# A nanobody against a sugar phosphotransferase

A tyrosine on one of the target's helices stands out at this site, meeting the starting nanobody's CDR1 and CDR3 loops as well as its framework. The target is protein-N(Pi)-phosphohistidine--sugar phosphotransferase from Selenomonas. All structures and outcomes here are computed predictions, unverified by experiment.

Target sequence: MKYSVTFTAIGNFALDLLKNRRSLIIFDKDVHYSYEDVVVSHTKGALNADICAGDRLTIAERTYTVSGVGADANVNLRESGHVTLHFVEEGSEAIVQPGEILLVGSGLPRVMVGDTLTIA

Starting nanobody: EVQLVESGGGLVQPGRSLTLSCAASGFTVSRYLMGWYRQAPGKQRELVAAIIEDFIMYIDSVRGRFTISRDNAKNSIYLQMNSLRPEDTALYYCARGFVLGGSHRDPDYWGQGTQVTVSS

Numbering runs sequentially along each chain, with no antibody scheme. Target residues are labelled as such, and all others are the binder's. Each mutant is compared with the parent sequence, the best design so far.

## CDR3 and its CDR2 partners

With Phe98Ser/Gly101Gln, is binding tightened or loosened?

Result: Greatly loosened, by prediction, with no reliable placement on the target. In the parent sequence, Phe98 rests against target Ile25 and Tyr33, and Gly101 shares a backbone hydrogen bond with target Gly99. Serine gives up hydrophobic surface and glutamine may crowd the backbone, so either could be responsible.

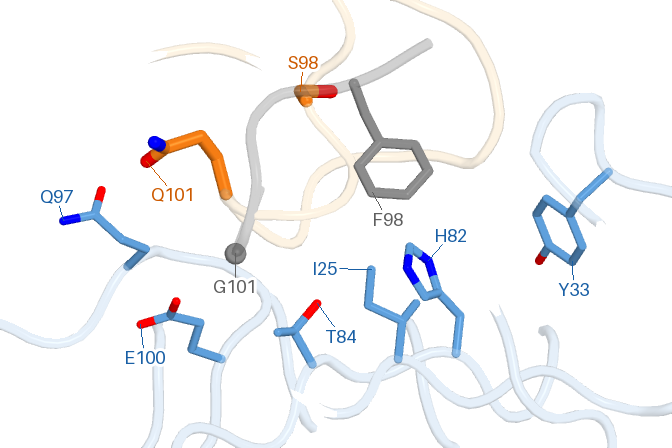
Phe98Ser/Gly101Gln near target Ile25, Tyr33 and His82, with old side chains gray, new ones orange and target residues blue. Each close-up shows one of several predicted models, with close polar atoms joined by dashes; the discussion ignores those that don't recur across predictions.

If we swap in Tyr58Gly/Asp108Ser, does the binder hold on any differently?

Result: Not really; the modelled hold is similar, and the parent sequence stays. Position 58 only grazes target Phe13 either way. Ser108 loses aspartate's hydrogen bonds to target Ser34, and Asp54 its salt bridge to target Arg21, while Leu33 gains target Val38. Those polar links may be dispensable, or their loss offset.

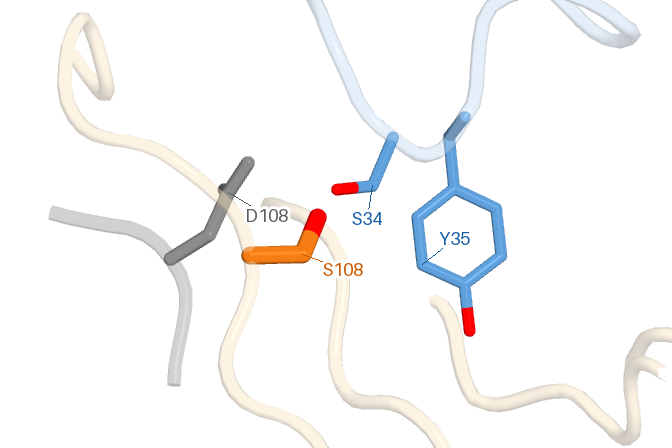
Asp108Ser beside target Ser34 and Tyr35.

Would Glu53Ser/Gly101His hurt how this binder sticks?

Result: Yes, it is predicted to hurt badly, leaving no dependable complex. Serine cannot form Glu53's salt bridge to target Arg21, and histidine adds bulk where Gly101 meets the target backbone. Both Gly101 replacements fare poorly, though neither is tested alone.

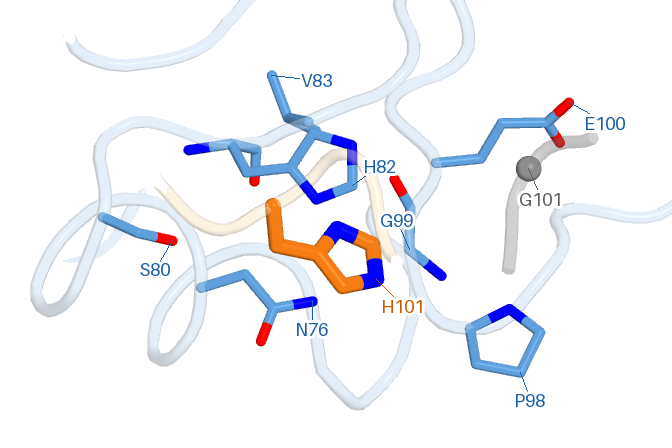
Gly101His, overlaid on the parent pose, near target His82, Pro98 and Gly99.

Does Arg105Ile/Asp108Pro gain or lose affinity?

Result: It gains predicted affinity and becomes the parent sequence. Arg105 hardly reaches the target, whereas Ile105 settles against target Phe27 and His82. Pro108 gives up the hydrogen bonds to target Ser34 but lies against both it and target Tyr35. Nonpolar contact with these rings plausibly outweighs the lost bonds, including one from Ser103 to target Asn76.

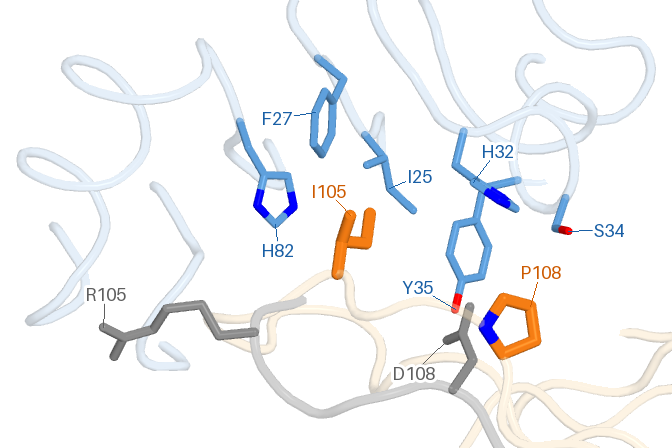
Arg105Ile/Asp108Pro near target Phe27, Ser34, Tyr35 and His82, with the old binder overlaid on the new pose.

Would Phe98Leu/Pro107Leu compromise the binder's hold?

Result: Yes, a weaker hold is predicted, so the pair is dropped. Leu98 keeps phenylalanine's contacts with target Ile25 and Tyr35 but loses target Val38, which also exchanges Met57 for Leu33 as a partner. Position 107 still only brushes target Tyr35, though removing proline may loosen the loop.

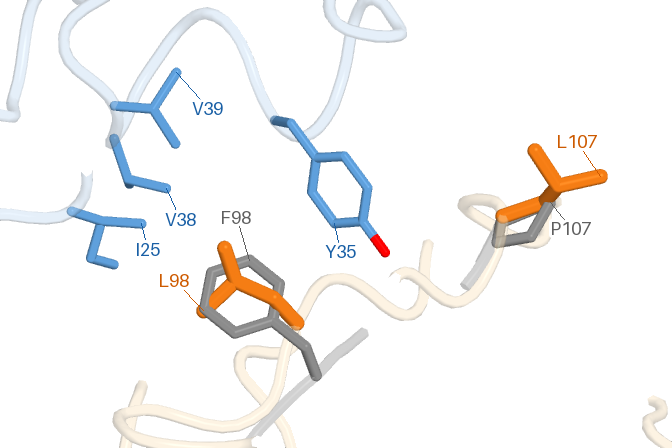
Phe98Leu/Pro107Leu near target Ile25, Tyr35 and Val38.

What does Gly97Leu/Phe98Leu do to target engagement?

Result: Stronger engagement is predicted, and both mutations are carried forward. Where glycine scarcely meets target Tyr35, Leu97 adds packing and a backbone hydrogen bond. Leu98 again touches target Ile25 and Tyr35, while Leu33, Ala50 and Met57 gain target Val38, Phe13 and Asp16, respectively. Since the previous mutant also carries Leu98, Leu97 seems the likelier contributor.

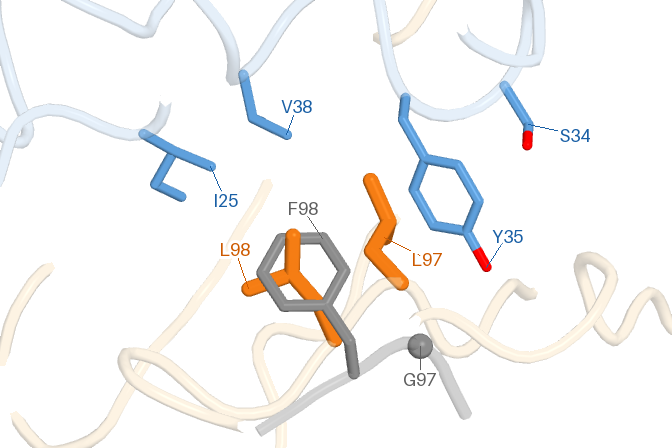
Gly97Leu/Phe98Leu near target Ile25, Tyr35 and Val38.

With Leu100Lys/Ser103Thr, is binding tightened or loosened?

Result: Sharply loosened in the model, which finds no trustworthy arrangement. Leu100 normally lies against target Arg21, Ser23 and Ile25, and Ser103 hydrogen-bonds to target Asp72 and Asn76. Lysine would bring positive charge beside the arginine, and threonine's extra methyl might disturb the polar contacts.

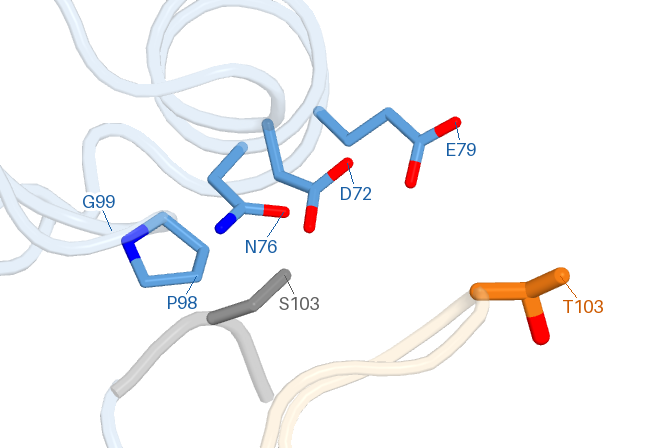
Ser103Thr, overlaid on the parent pose, near target Asp72, Asn76 and Pro98.

## Around target Phe13, Arg21 and Tyr35

If we swap in Ile59Phe/Leu97Gln, does the hold change?

Result: Yes, the binder loses much of its predicted hold. Phe59 only skims target Phe13, against which isoleucine fits, and Ala50 loses that ring too. Gln97 still touches target Tyr35 but lacks the backbone hydrogen bond. Poor shape at 59 and polarity at 97 may both count.

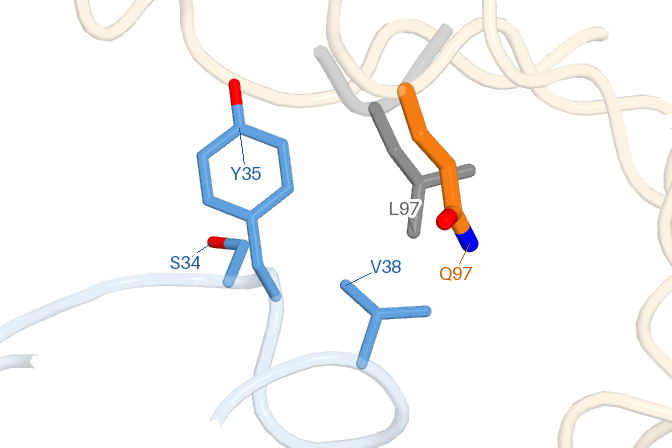
Leu97Gln near target Ser34, Tyr35 and Val38.

Would Glu53Ala hurt how this binder sticks?

Result: No, little effect is expected, and the parent sequence is retained. Alanine removes the salt bridge to target Arg21 and hardly reaches that residue. The bridge apparently adds little, perhaps because water competes for both charges.

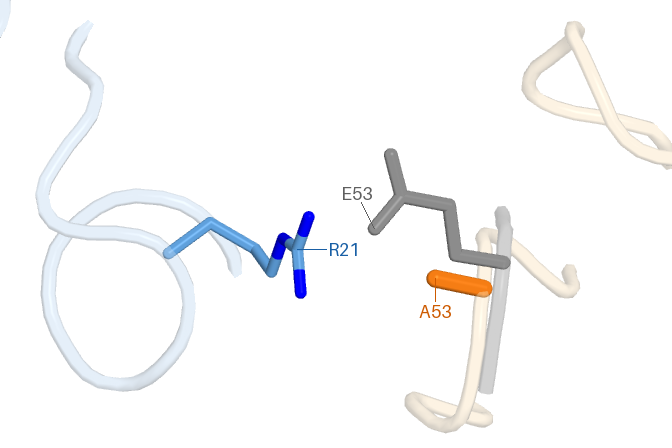
Glu53Ala beside target Arg21.

Does Leu97Thr gain or lose affinity?

Result: It loses a great deal of predicted affinity. Threonine preserves both packing and the backbone bond with target Tyr35, so local contacts do not explain the drop. Farther away, Phe55 loses target Arg21 and Met57 loses target Asp16 and Leu17, suggesting a shift in how the binder sits.

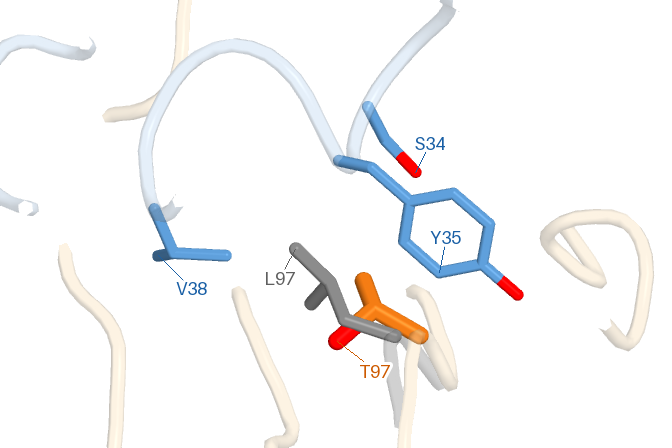
Leu97Thr near target Ser34, Tyr35 and Val38.

Would Ile59Val compromise the binder's hold?

Result: Yes, the computed hold weakens. Both side chains touch target Phe13, but valine is one carbon smaller and may cover the ring less fully.

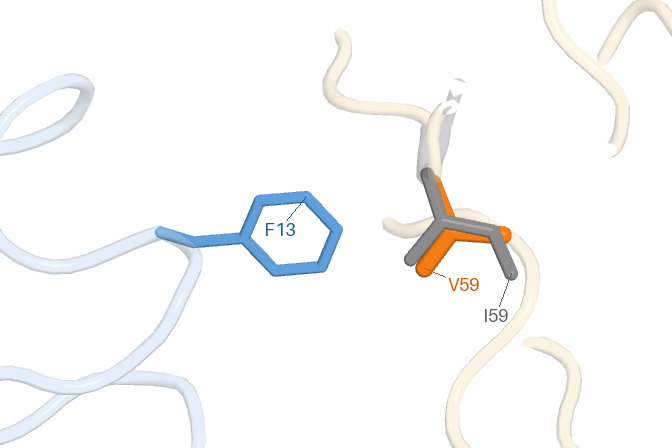
Ile59Val beside target Phe13.

What is the consequence of Phe55Leu for target engagement?

Result: Engagement is predicted to strengthen, making this the parent sequence. Phenylalanine touches target Asp16, Leu17, Asn20 and Arg21, while leucine keeps only the asparagine and arginine. Elsewhere, Gln44 gains target Tyr33 and Pro107 gains target His32. A smaller hydrophobic side chain may let the whole binder seat better.

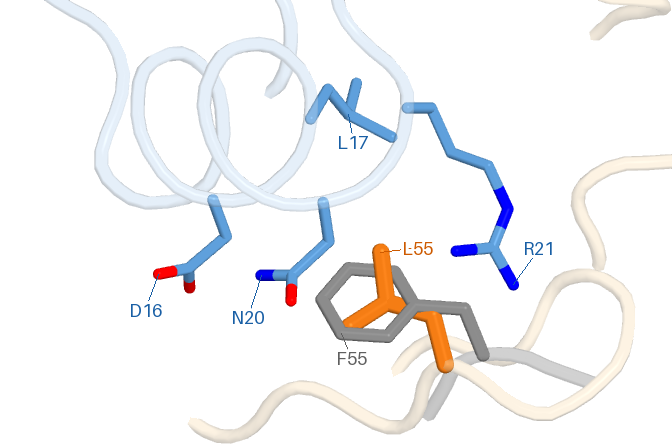
Phe55Leu near target Asp16, Leu17, Asn20 and Arg21.

With Leu97His, is binding tightened or loosened?

Result: Loosened, by the look of the model. Histidine leans on target Tyr35 without leucine's backbone bond. Hydrogen bonds from Tyr37 to target Ser34 and from Leu47 to target Asp37 also disappear. As with glutamine and threonine, a more polar residue here seems to unsettle other contacts.

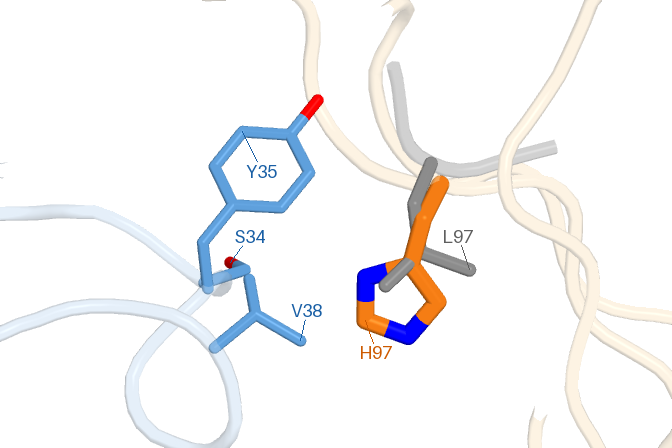
Leu97His near target Ser34, Tyr35 and Val38.

If we swap in Leu98Val/Pro108Leu, does the binder hold on differently?

Result: Yes, its predicted hold is far weaker. The shorter Val98 keeps target Tyr35 but loses target Ile25. Leu108 retains proline's partners and gains a backbone bond to target Tyr35, while Leu97 loses its own. Reduced reach, a more flexible loop or both could be responsible.

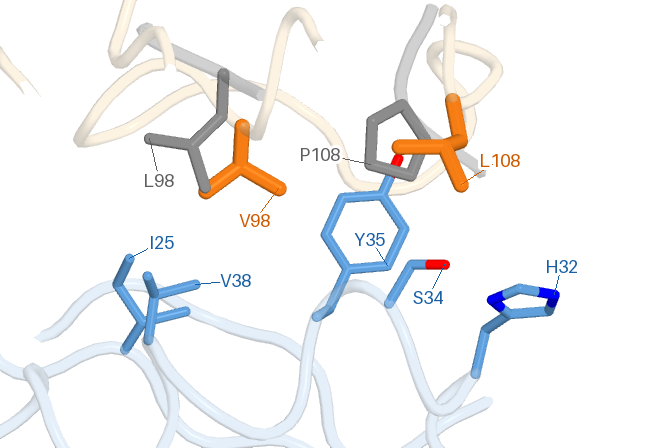
Leu98Val/Pro108Leu near target Ile25, Ser34 and Tyr35.

## The flanks at target Arg21 and His82

Would Leu55Asn/Ser103Phe hurt how this binder sticks?

Result: Yes, it is predicted to hurt. Asn55 still meets target Asn20 and Arg21, though Asp54 loses its salt bridge. Phe103 trades serine's hydrogen bond to target Asp72 for contact with target His82. The cost may lie in that trade or in greater polarity at 55.

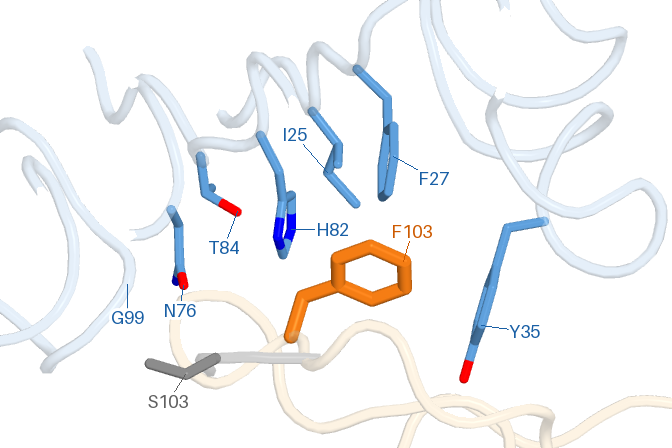
Ser103Phe near target Phe27, Asn76 and His82.

Does Ile52Ser/Leu55Trp gain or lose affinity?

Result: Predicted affinity falls steeply. Ser52 loses isoleucine's faint contact with target Leu17 and Arg21. Trp55 gains target Leu17 but leaves target Asn20, and Glu53 and Leu100 lose their interactions with target Arg21. Excess bulk at 55 would fit leucine's advantage over phenylalanine, although Ser52 may contribute.

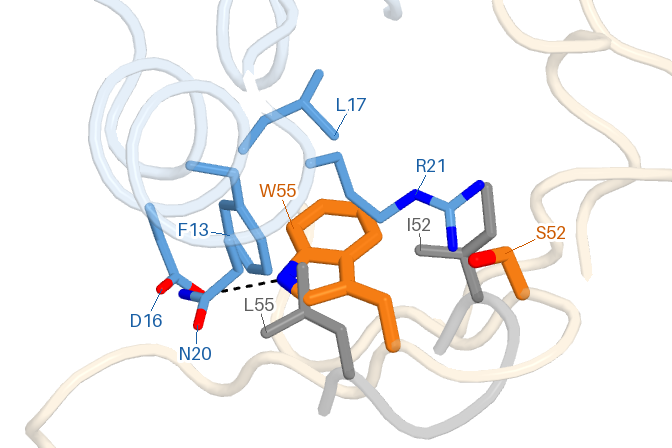
Ile52Ser/Leu55Trp near target Leu17, Asn20 and Arg21.

Would Ile52Gln/Glu53Asp compromise the binder's hold?

Result: Yes, the hold is expected to weaken. Gln52 adds hydrogen bonds to target Arg21, while the shorter Asp53 loses the salt bridge. Since Glu53Ala is tolerated, the missing bridge alone is an unlikely cause. Removing isoleucine's nonpolar bulk or misplacing a charge may matter more.

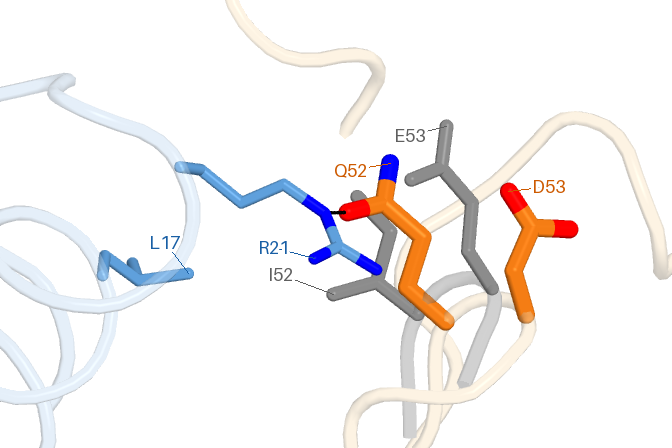
Ile52Gln/Glu53Asp near target Leu17 and Arg21.

## The whole interface

The best design carries Phe55Leu/Gly97Leu/Phe98Leu/Arg105Ile/Asp108Pro. It is predicted to bind far better than the start, with a confidently modelled interface.

Final nanobody: EVQLVESGGGLVQPGRSLTLSCAASGFTVSRYLMGWYRQAPGKQRELVAAIIEDLIMYIDSVRGRFTISRDNAKNSIYLQMNSLRPEDTALYYCARLLVLGGSHIDPPYWGQGTQVTVSS

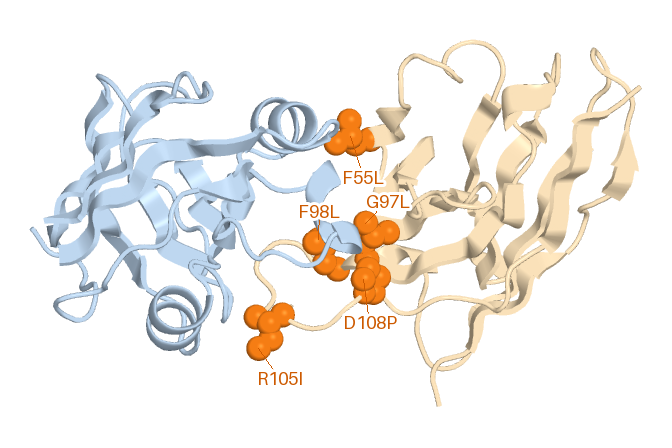
The final complex, with the target pale blue, the binder pale orange and side chains changed from the start as orange spheres.

The predictions favor well-fitted nonpolar side chains. Leu97, Leu98 and Pro108 surround target Tyr35, with Leu98 also reaching target Ile25. Ile59 covers target Phe13, Ile105 meets target Phe27 and His82, and Leu55 lies along target Asn20 and Arg21. Single mutations support the choices at 55, 59 and 97, while the others rest on pairs.

Paired mutations also argue for keeping nonpolar Ile52 and Leu100, tiny Gly101 against target Gly99, and small, polar Ser103 beside target Asp72. The salt bridge from Glu53 appears optional. The predictions disfavor polar residues at 97, large aromatics at 55 and a shorter side chain at 59, and an added hydrogen bond does not by itself signal a better design.